# Designing a minibinder for a STAS/SEC14 domain protein

How does a binder cover oily side chains when charged ones sit right beside them? Burying a hydrophobic group is favorable, but stripping water from a carboxylate is costly. That is the problem posed by this site on a STAS/SEC14 domain-containing protein from Cytophagales.

Target sequence: MPIPIVESQYTSMYYDEEKKLFEQFWYAESKLMTEEDYKQVHLSWVKKLIKHRYNIRRALLDNLHNFFEMSSELQQWHDQHIHQLVVQNLPDGLNLKVAIVASEDFLTQIGIEHTFLKNQQLNSNTYYFTDIREARDWIMKQQV

Starting 74-residue minibinder: RRLRERLKELVEKAAKIVYDRPARKKEKDKDPSRKEFLKGLKELYELKAEMRGAGIPVDDEEIREIARRVRKRD

Co-folded model of the target and the binder:
Amino acid sequence: MPIPIVESQYTSMYYDEEKKLFEQFWYAESKLMTEEDYKQVHLSWVKKLIKHRYNIRRALLDNLHNFFEMSSELQQWHDQHIHQLVVQNLPDGLNLKVAIVASEDFLTQIGIEHTFLKNQQLNSNTYYFTDIREARDWIMKQQV
Amino acid sequence: RRLRERLKELVEKAAKIVYDRPARKKEKDKDPSRKEFLKGLKELYELKAEMRGAGIPVDDEEIREIARRVRKRD
């Protein structure tokens, strides 16, 4: 049964221990999110990852309704403060499998993809989908 | 050659990388290279800057609509 890690009007994050699955869902209200809101939400979940030592092996990131455009500076911040800590604090961070449902907003999606490209370990295990059912099917079939 | 036509070409190319990758790759092993994506992105931003310097308006919603059509094509 998934437990909430962070819940907000912009995005929510869950962990399912049985599946070893981190889930993130974005909402259309993300269009109104500030960069400070972005940082606080993501720092909050990383702090809980470190505190509770979640055994995350799979990530499903549903960005279909993510309408928050990241600046180049925020993309770099995300990589330095979120992706690096995630990789450092997972039991086998080099093998984390990631399925991303692409944002329907192109400008948002290119920022997401550019951010993941900054981290070669994550990027090598990240696949992109346009449909959440395909993404979920793929991520649950990955051997972890 | 019109700069708007070049913009459309670059946006379509980048959108194919973004949206066609999982849907068009039935074999699933044809991810675009990191270099190809970064090159396309750089060219797009350079063109936007060139158009702005020439006084040609660049409408982000026009860019989104071009990409949206690529996303829905498949």
């Amino acid at each position: 049964m998934p437990i909430p890690i962070v819940e907000s009007q912009y995005t929510s994050m869950y962990y399912d221990e049985e599946k070893k699955l981190f889930e993130q869902f974005w909402y259309a209200e993300s269009k109104l999110m500030t960069e400070e809101d972005y940082k606080q939400v993501h720092l909050s979940w990383v702090k809980k990852l470190i505190k509770h030592r979640y055994n995350i092996r799979r990530a499903l990131l549903d960005n279909l309704h993510n309408f928050f455009e990241m600046s180049s500076e925020l993309q770099q911040w995300h990589d330095q403060h979120i992706h690096q800590l995630v990789v450092q604090n997972l039991p086998d961070g080099l093998n984390l499998k990631v399925a991303i449902v692409a944002s329907e907003d192109f400008l948002t999606q290119i920022g997401i993809e550019h951010t993941f490209l900054k981290n070669q370990q994550l990027n090598s295990n990240t696949y992109y989908f346009t449909d959440i059912r395909e993404a979920r099917d793929w991520i649950m079939k990955q051997q972890v | 050659r019109r700069l708007r036509e070049r913009l459309k070409e670059l946006v379509e190319k980048a959108a194919k990388i973004v949206y066609d990758r999982p849907a068009r790759k039935k074999e699933k092993d044809k991810d675009p290279s990191r270099k190809e994506f970064l090159k396309g992105l750089k060219e797009l931003y350079e063109l936007k800057a060139e158009m702005r310097g020439a006084g040609i308006p660049v409408d982000d919603e026009e860019i989104r609509e071009i990409a949206r059509r690529v996303r829905k094509r498949d």

Every structure and every change in binding described here is computed, and none has been checked by experiment.

At the start, binder helices 1 and 4 flank target Phe106, while helix 3 lies along target Ile110, Glu113, His114 and Leu117. Each mutant is built from the best design so far and compared with it. Residues belong to the binder unless marked as the target's.

1. Q: Does p.Val11Leu/p.Arg64Lys leave binding unchanged? A: No, predicted binding drops sharply. Arg64 in helix 4 forms salt bridges with target Glu69 and Asp105, while Val11 in helix 1 only grazes target Phe106. The mutant cannot be placed reliably on the target. Lysine may be a poor substitute for arginine's broad charged group, or the larger leucine may not fit.

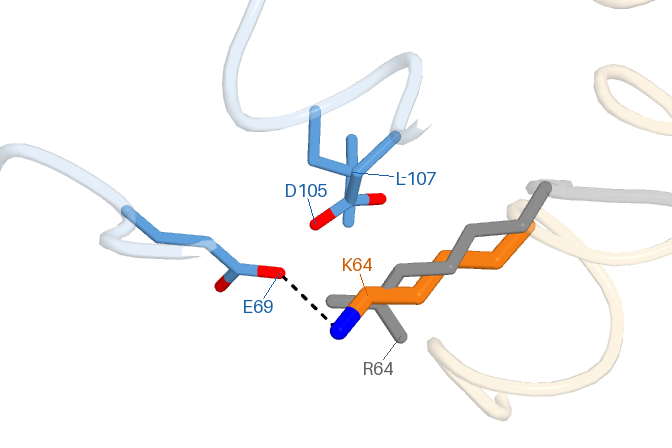
Close-up of p.Arg64Lys, with the old side chain gray, the new one orange, and target Glu69, Asp105 and Leu107 blue. These views use one predicted model apiece and draw its polar contacts as dashes; the text follows the consensus of the predictions, so the two can differ.

2. Q: Would you expect p.Asp20Ser/p.Leu38Tyr/p.Asp60Lys to destabilize the complex? A: No, it is predicted to be stabilized, and these mutations carry forward. In helix 4, Asp60 sits near the like charge of target Glu69, whereas Lys60 makes a salt bridge with it. Tyr38 in helix 3 keeps leucine's contact with target Leu117 and also reaches target Asn123. Either change could help. Loop position 20 has no lasting contact before or after.

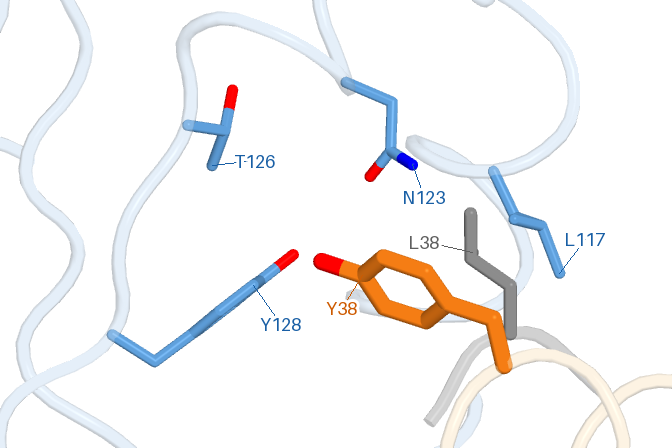
Overlay of p.Leu38Tyr near target Leu117 and Asn123.

3. Q: Is the interaction likely to be reinforced by p.Ser20Asp/p.Tyr38Arg/p.Lys60Thr? A: No, it is predicted to be undermined. Arg38 still touches target Leu117 but loses target Asn123, and neutral Thr60 gives up the salt bridge to target Glu69. The bridge from Arg52 to target Glu73 also disappears. Together these losses plausibly explain the decline.

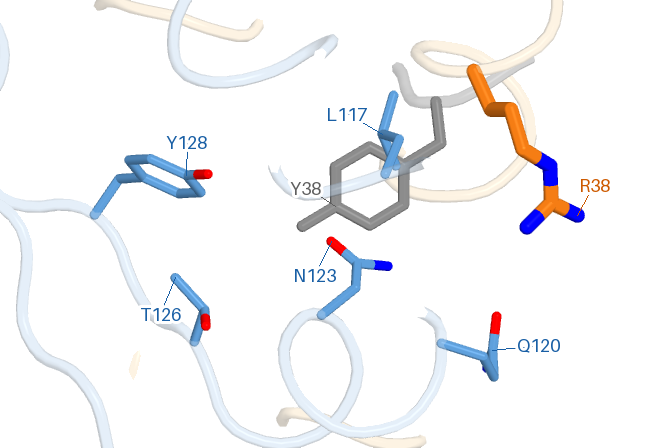
Close-up of p.Tyr38Arg with target Leu117, Gln120 and Asn123.

4. Q: After p.Arg21Ala/p.Ile63Glu/p.Arg64Lys, how well does this binder bind? A: Much less well, by prediction, and no dependable bound structure emerges. Alanine cannot reproduce the salt bridge from Arg21, in helix 2, to target Glu113. Glutamate puts a charge where Ile63 meets target Phe106 and Leu107, which is probably costly. Lys64 appears again, but its own effect remains unresolved.

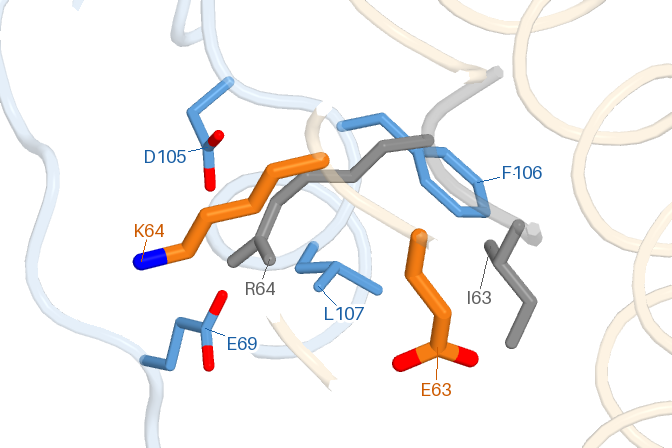
Close-up of p.Ile63Glu/p.Arg64Lys with target Glu69, Asp105, Phe106 and Leu107.

5. Q: Does p.Leu41Phe/p.Tyr45Val/p.Lys60Glu leave binding unchanged? A: No, predicted binding goes down. In helix 3, Leu41 nestles among target Ile110, Glu113 and His114, while the more rigid phenylalanine touches only the isoleucine. Val45 retains target His114 but loses tyrosine's packing against target Ile110 and hydrogen bond to the target Gly111 backbone. Glu60 probably adds repulsion near target Glu69.

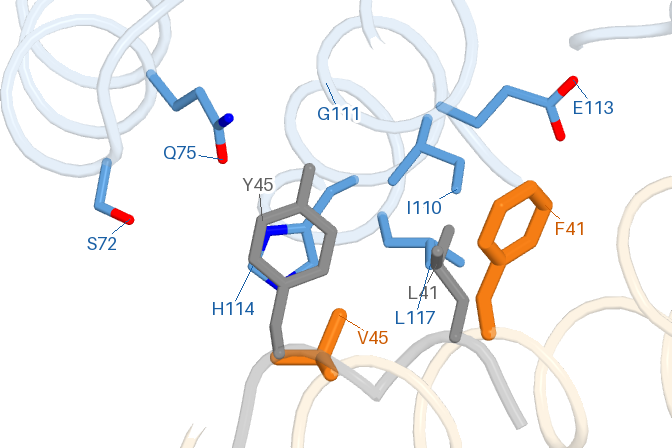
Close-up of p.Leu41Phe/p.Tyr45Val with target Ile110, Gly111, Glu113 and His114.

6. Q: Would you expect p.Glu27Gln/p.Asp29Asn/p.Lys30Asn to destabilize the complex? A: No, computed stability rises, making this the best design so far. Asn29 in helix 2 hydrogen-bonds to the backbone of target Ser124, where Asp29 merely brushes target Tyr127. Gln27 lightly touches that tyrosine, and loop position 30 stays out of contact. An amide can donate a hydrogen bond that a carboxylate cannot, a plausible contribution, although the mutations share the credit.

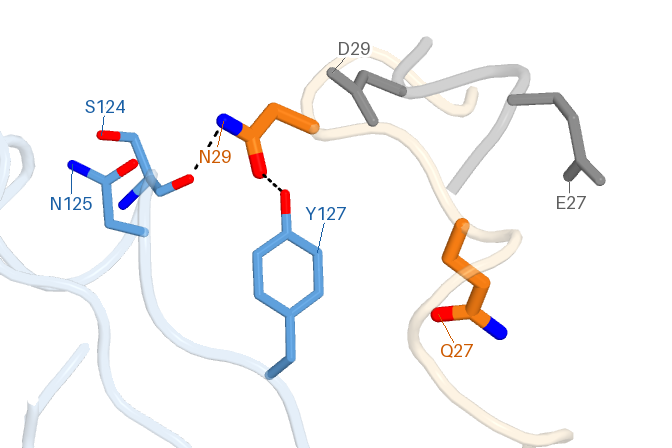
Overlay of p.Glu27Gln/p.Asp29Asn near target Ser124, Asn125 and Tyr127.

7. Q: Is the interaction likely to be reinforced by p.Arg21Gly/p.Arg24Ala/p.Arg34Ser? A: No, it is expected to weaken. Arg21 pairs with target Glu113, Arg24 rests on target Phe129, and Arg34 in helix 3 hydrogen-bonds to the backbone of target Asn123 and Thr126. The small replacements keep none of these contacts, presumably for lack of reach and charge.

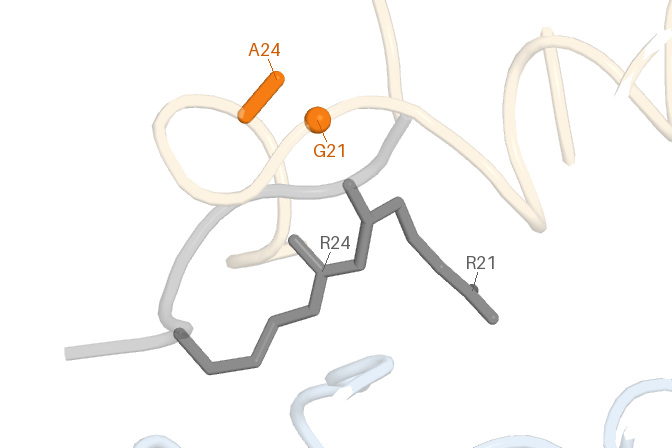
Overlay of p.Arg21Gly/p.Arg24Ala, with no target residue near enough to draw.

8. Q: After p.Arg24Tyr/p.Lys48Ile, how well does this binder bind? A: Less well than before, the prediction says. Tyr24 preserves the contact with target Phe129, and position 48 in helix 3 has no steady partner either way, so local contacts explain little. Elsewhere, Arg52 loses target Glu73 and Lys42 loses target Leu117, suggesting an indirect effect.

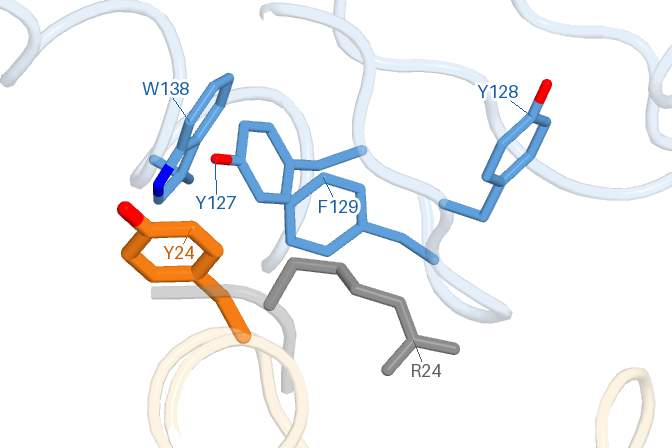
Close-up of p.Arg24Tyr with target Tyr127, Phe129 and Trp138.

9. Q: Does p.Arg21His/p.Asn29Asp/p.Tyr38Leu leave binding unchanged? A: No, modelled binding falls. The shorter, mostly neutral His21 loses the bridge to target Glu113, and Asp29 loses the hydrogen bond to target Ser124. Leu38 still meets target Leu117 but has no hydroxyl to offer target Asn123. Each mutation removes a polar contact, so any could contribute.

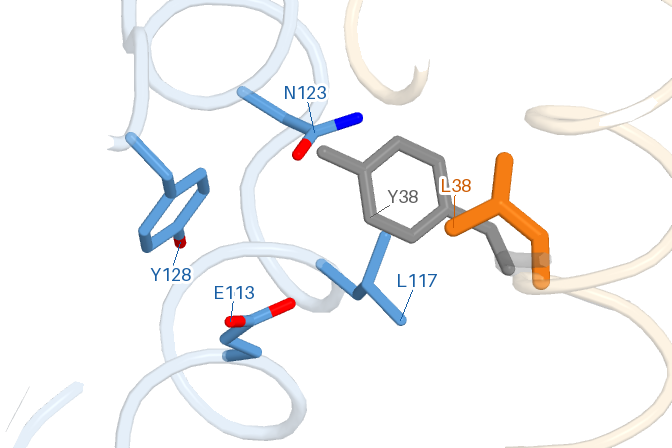
Close-up of p.Tyr38Leu with target Leu117 and Asn123.

10. Q: Would you expect p.Tyr19Asn/p.Arg21Tyr/p.Lys42Trp to destabilize the complex? A: Yes, the predicted loss is large. The ring of Tyr19 in helix 1 lies against target Phe106, a contact asparagine does not keep. Tyr21 loses target Glu113 and Tyr128, and bulky Trp42 trades packing on target Leu117 for a glancing touch of target His114. A new bridge from Lys25 to target Glu134 apparently cannot compensate.

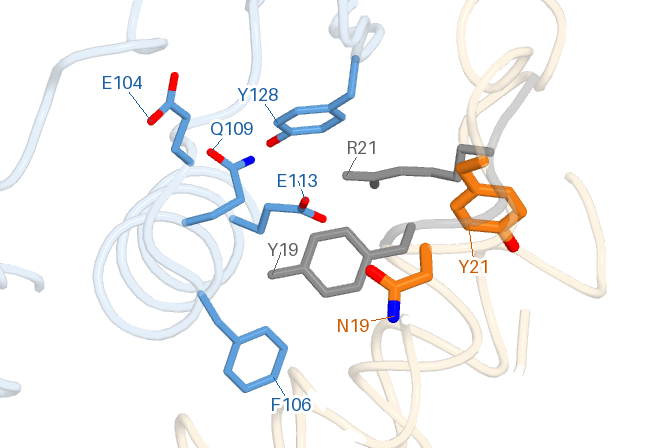
Close-up of p.Tyr19Asn/p.Arg21Tyr with target Phe106, Glu113 and Tyr128.

11. Q: Is the interaction likely to be reinforced by p.Lys25His/p.Arg52Glu/p.Ala67Gln? A: No, it is predicted to be severely undermined. His25 gains contact with target Phe129 and Trp138, and Gln67 in helix 4 adds hydrogen bonds to the backbone of target Glu104 and Phe106. However, reversing the charge at 52 breaks the bridge to target Glu73, and Arg21 lets go of target Glu113. These losses may outweigh the new contacts.

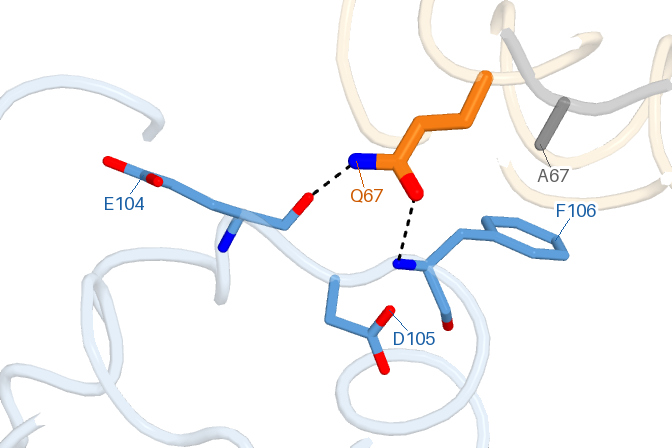
Close-up of p.Ala67Gln with target Glu104, Asp105 and Phe106.

12. Q: After p.Tyr19Gly/p.Gln27Phe/p.Tyr38Leu, how well does this binder bind? A: Far less well in the model, and in a different orientation. Gly19 loses target Phe106, Phe27 lands on target Glu104, and Leu38 leaves target Leu117 and Asn123 to skim target Thr130. Removing both tyrosines may unseat the binder, and glycine may also loosen helix 1.

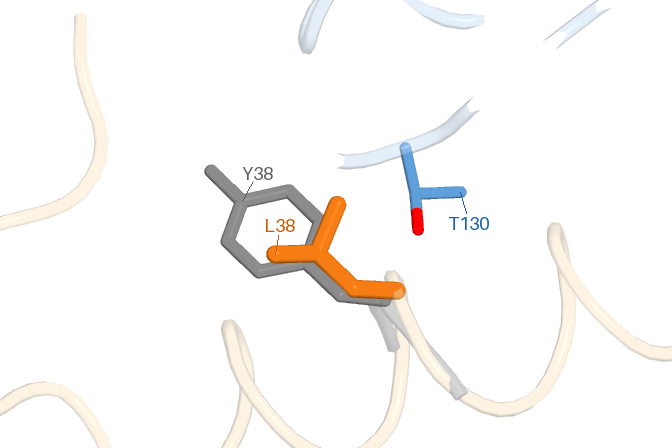
Overlay of p.Tyr38Leu near target Thr130.

13. Q: Does p.Arg24Ala/p.Arg34Ser/p.Lys60Glu leave binding unchanged? A: No, computed binding falls steeply. Ala24 manages to touch target Tyr127 and Phe129, but Ser34 loses the hydrogen bonds to the target backbone. Glu60 replaces a salt bridge with a like charge beside target Glu69, probably compounding the damage.

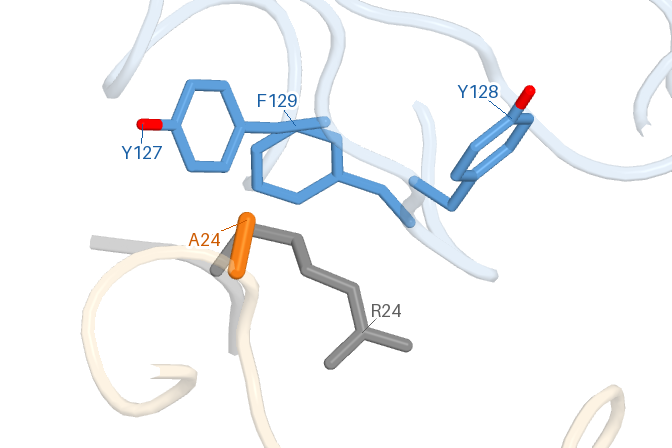
Close-up of p.Arg24Ala with target Tyr127, Tyr128 and Phe129.

14. Q: Would you expect p.Pro22Ala/p.Ala54Ser to destabilize the complex? A: No, it is predicted to be much more stable, and both mutations are kept. Neither position makes steady contact with the target, before or after. Yet Tyr19 gains hydrogen bonds to the backbone of target Ser103 and Phe106, and Arg21 switches to target Glu134, leaving target Glu113 and Tyr128 to Arg24. Removing proline may let helix 2 settle differently, though Ser54 in helix 3 could also matter.

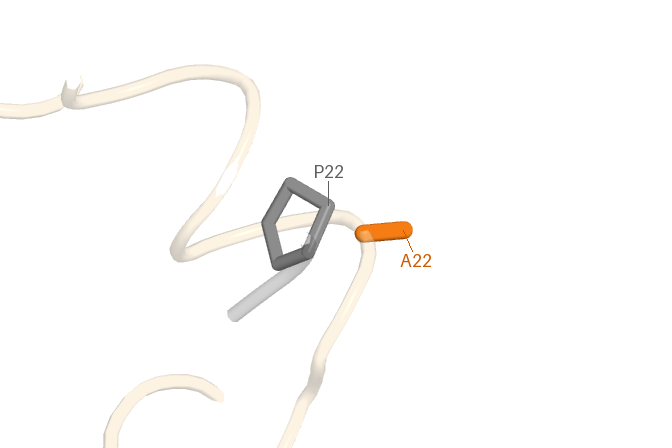
Close-up of p.Pro22Ala, with no target residue near enough to draw.

15. Q: Is the interaction likely to be reinforced by p.Ala15Tyr/p.Leu41Met/p.Leu44Phe? A: No, it is expected to be far weaker. Ala15 sits against target Phe106, and both leucines touch target Ile110. The larger or longer replacements may overcrowd this patch, but the mutant yields no trustworthy bound structure in which to check.

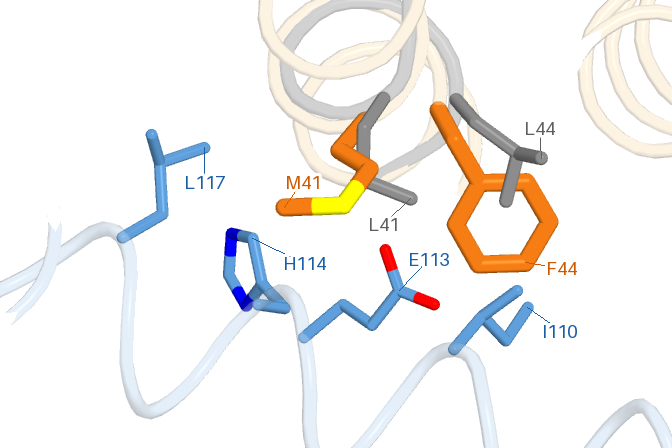
Overlay of p.Leu41Met/p.Leu44Phe on the earlier complex, with target Ile110, Glu113 and His114.

16. Q: After p.Tyr38Leu/p.Lys60Asp/p.Arg64Asn, how well does this binder bind? A: Predicted binding is much poorer, and the binder shifts. Helix 4 loses its salt bridges to target Glu69 and Asp105, with Asp60 now facing a like charge. Asn64 hydrogen-bonds to target Asp105 and the neighboring backbone, which seems an inadequate replacement. Leu38 again loses target Asn123.

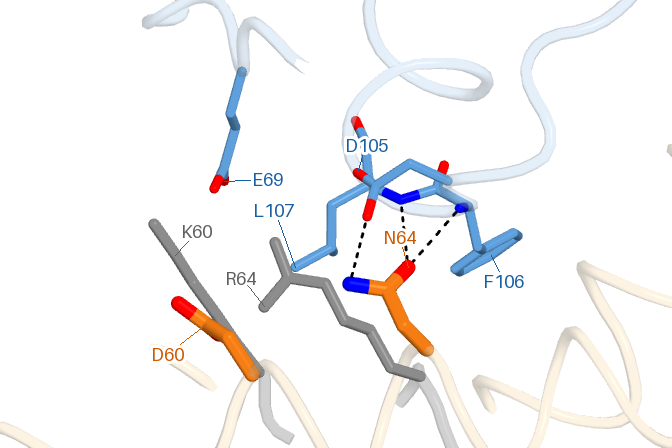
Close-up of p.Lys60Asp/p.Arg64Asn with target Glu69, Asp105 and Leu107.

17. Q: Does p.Arg24Ala/p.Phe37Asp/p.Ile63Leu leave binding unchanged? A: No, modelled binding drops greatly. Arg24 and Phe37 both engage target Glu113, and neither replacement does. Leucine is as oily as Ile63 but branches differently, and it loses target Phe106 while scarcely reaching target Leu107. The binder also slides, so the cause is hard to localize.

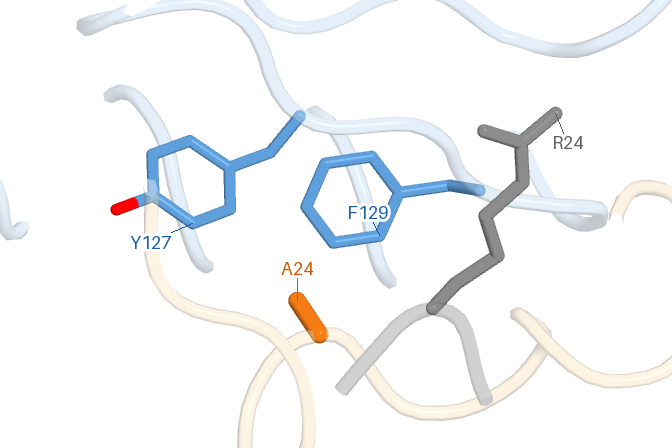
Overlay of p.Arg24Ala near target Tyr127 and Phe129.

18. Q: Would you expect p.Arg24Lys/p.Arg64Glu/p.Ala67Glu to destabilize the complex? A: Yes, strongly, according to the prediction, and no reliable placement is found. Judging from the old contacts, Glu64 would repel target Glu69 and Asp105, and Glu67 would press a charge against target Phe106. Lys24 keeps its positive charge, but its effect is unknown.

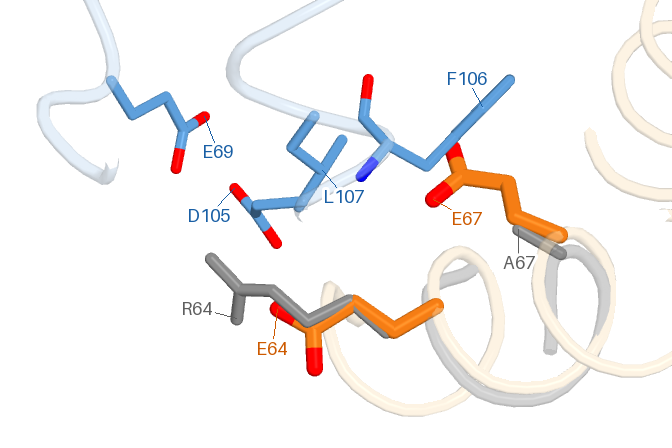
Overlay of p.Arg64Glu/p.Ala67Glu on the earlier complex, with target Glu69, Asp105 and Phe106.

The best design overall is mutant 14, which carries p.Asp20Ser/p.Pro22Ala/p.Glu27Gln/p.Asp29Asn/p.Lys30Asn/p.Leu38Tyr/p.Ala54Ser/p.Asp60Lys. It is predicted to bind far better than the starting design, with a confidently modelled interface.

Final sequence: RRLRERLKELVEKAAKIVYSRAARKKQKNNDPSRKEFYKGLKELYELKAEMRGSGIPVDKEEIREIARRVRKRD

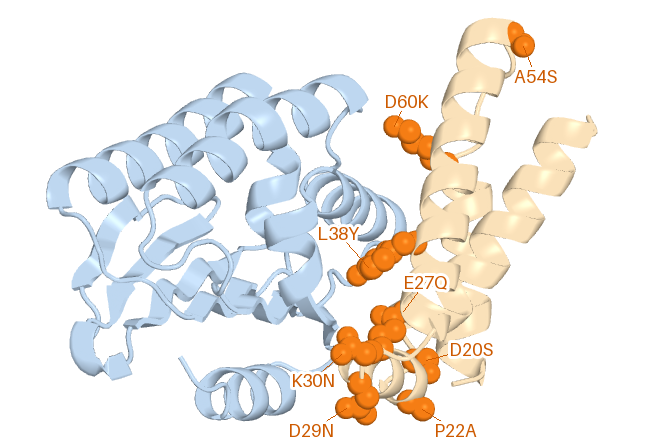
The final complex, with the target pale blue, the binder pale orange, and side chains that differ from the start as orange spheres.

So what does this target want? The predictions favor a close hydrophobic fit around target Phe106, Leu107 and Ile110: small alanines at 15 and 67, isoleucine at 63, and leucines at 41 and 44. Tyrosines at 19, 38 and 45 supply rings for packing and hydroxyls for polar partners.

Around that core, they favor positive side chains facing the target's acids: Lys60 and Arg64 at target Glu69, Arg64 also at target Asp105, Arg52 at target Glu73, Arg24 at target Glu113, and Arg21 at target Glu134. Arg34 donates hydrogen bonds to the target backbone. Amides at 27, 29 and 30 are favored as a group, as is the pair Ala22 and Ser54, away from the contact surface.

Every mutant changes several residues, so these preferences are inferences. With that caveat, the predictions argue against acids at 52, 60 or 64, against charge or extra bulk in the hydrophobic core, and against trimming away the interface tyrosines and arginines.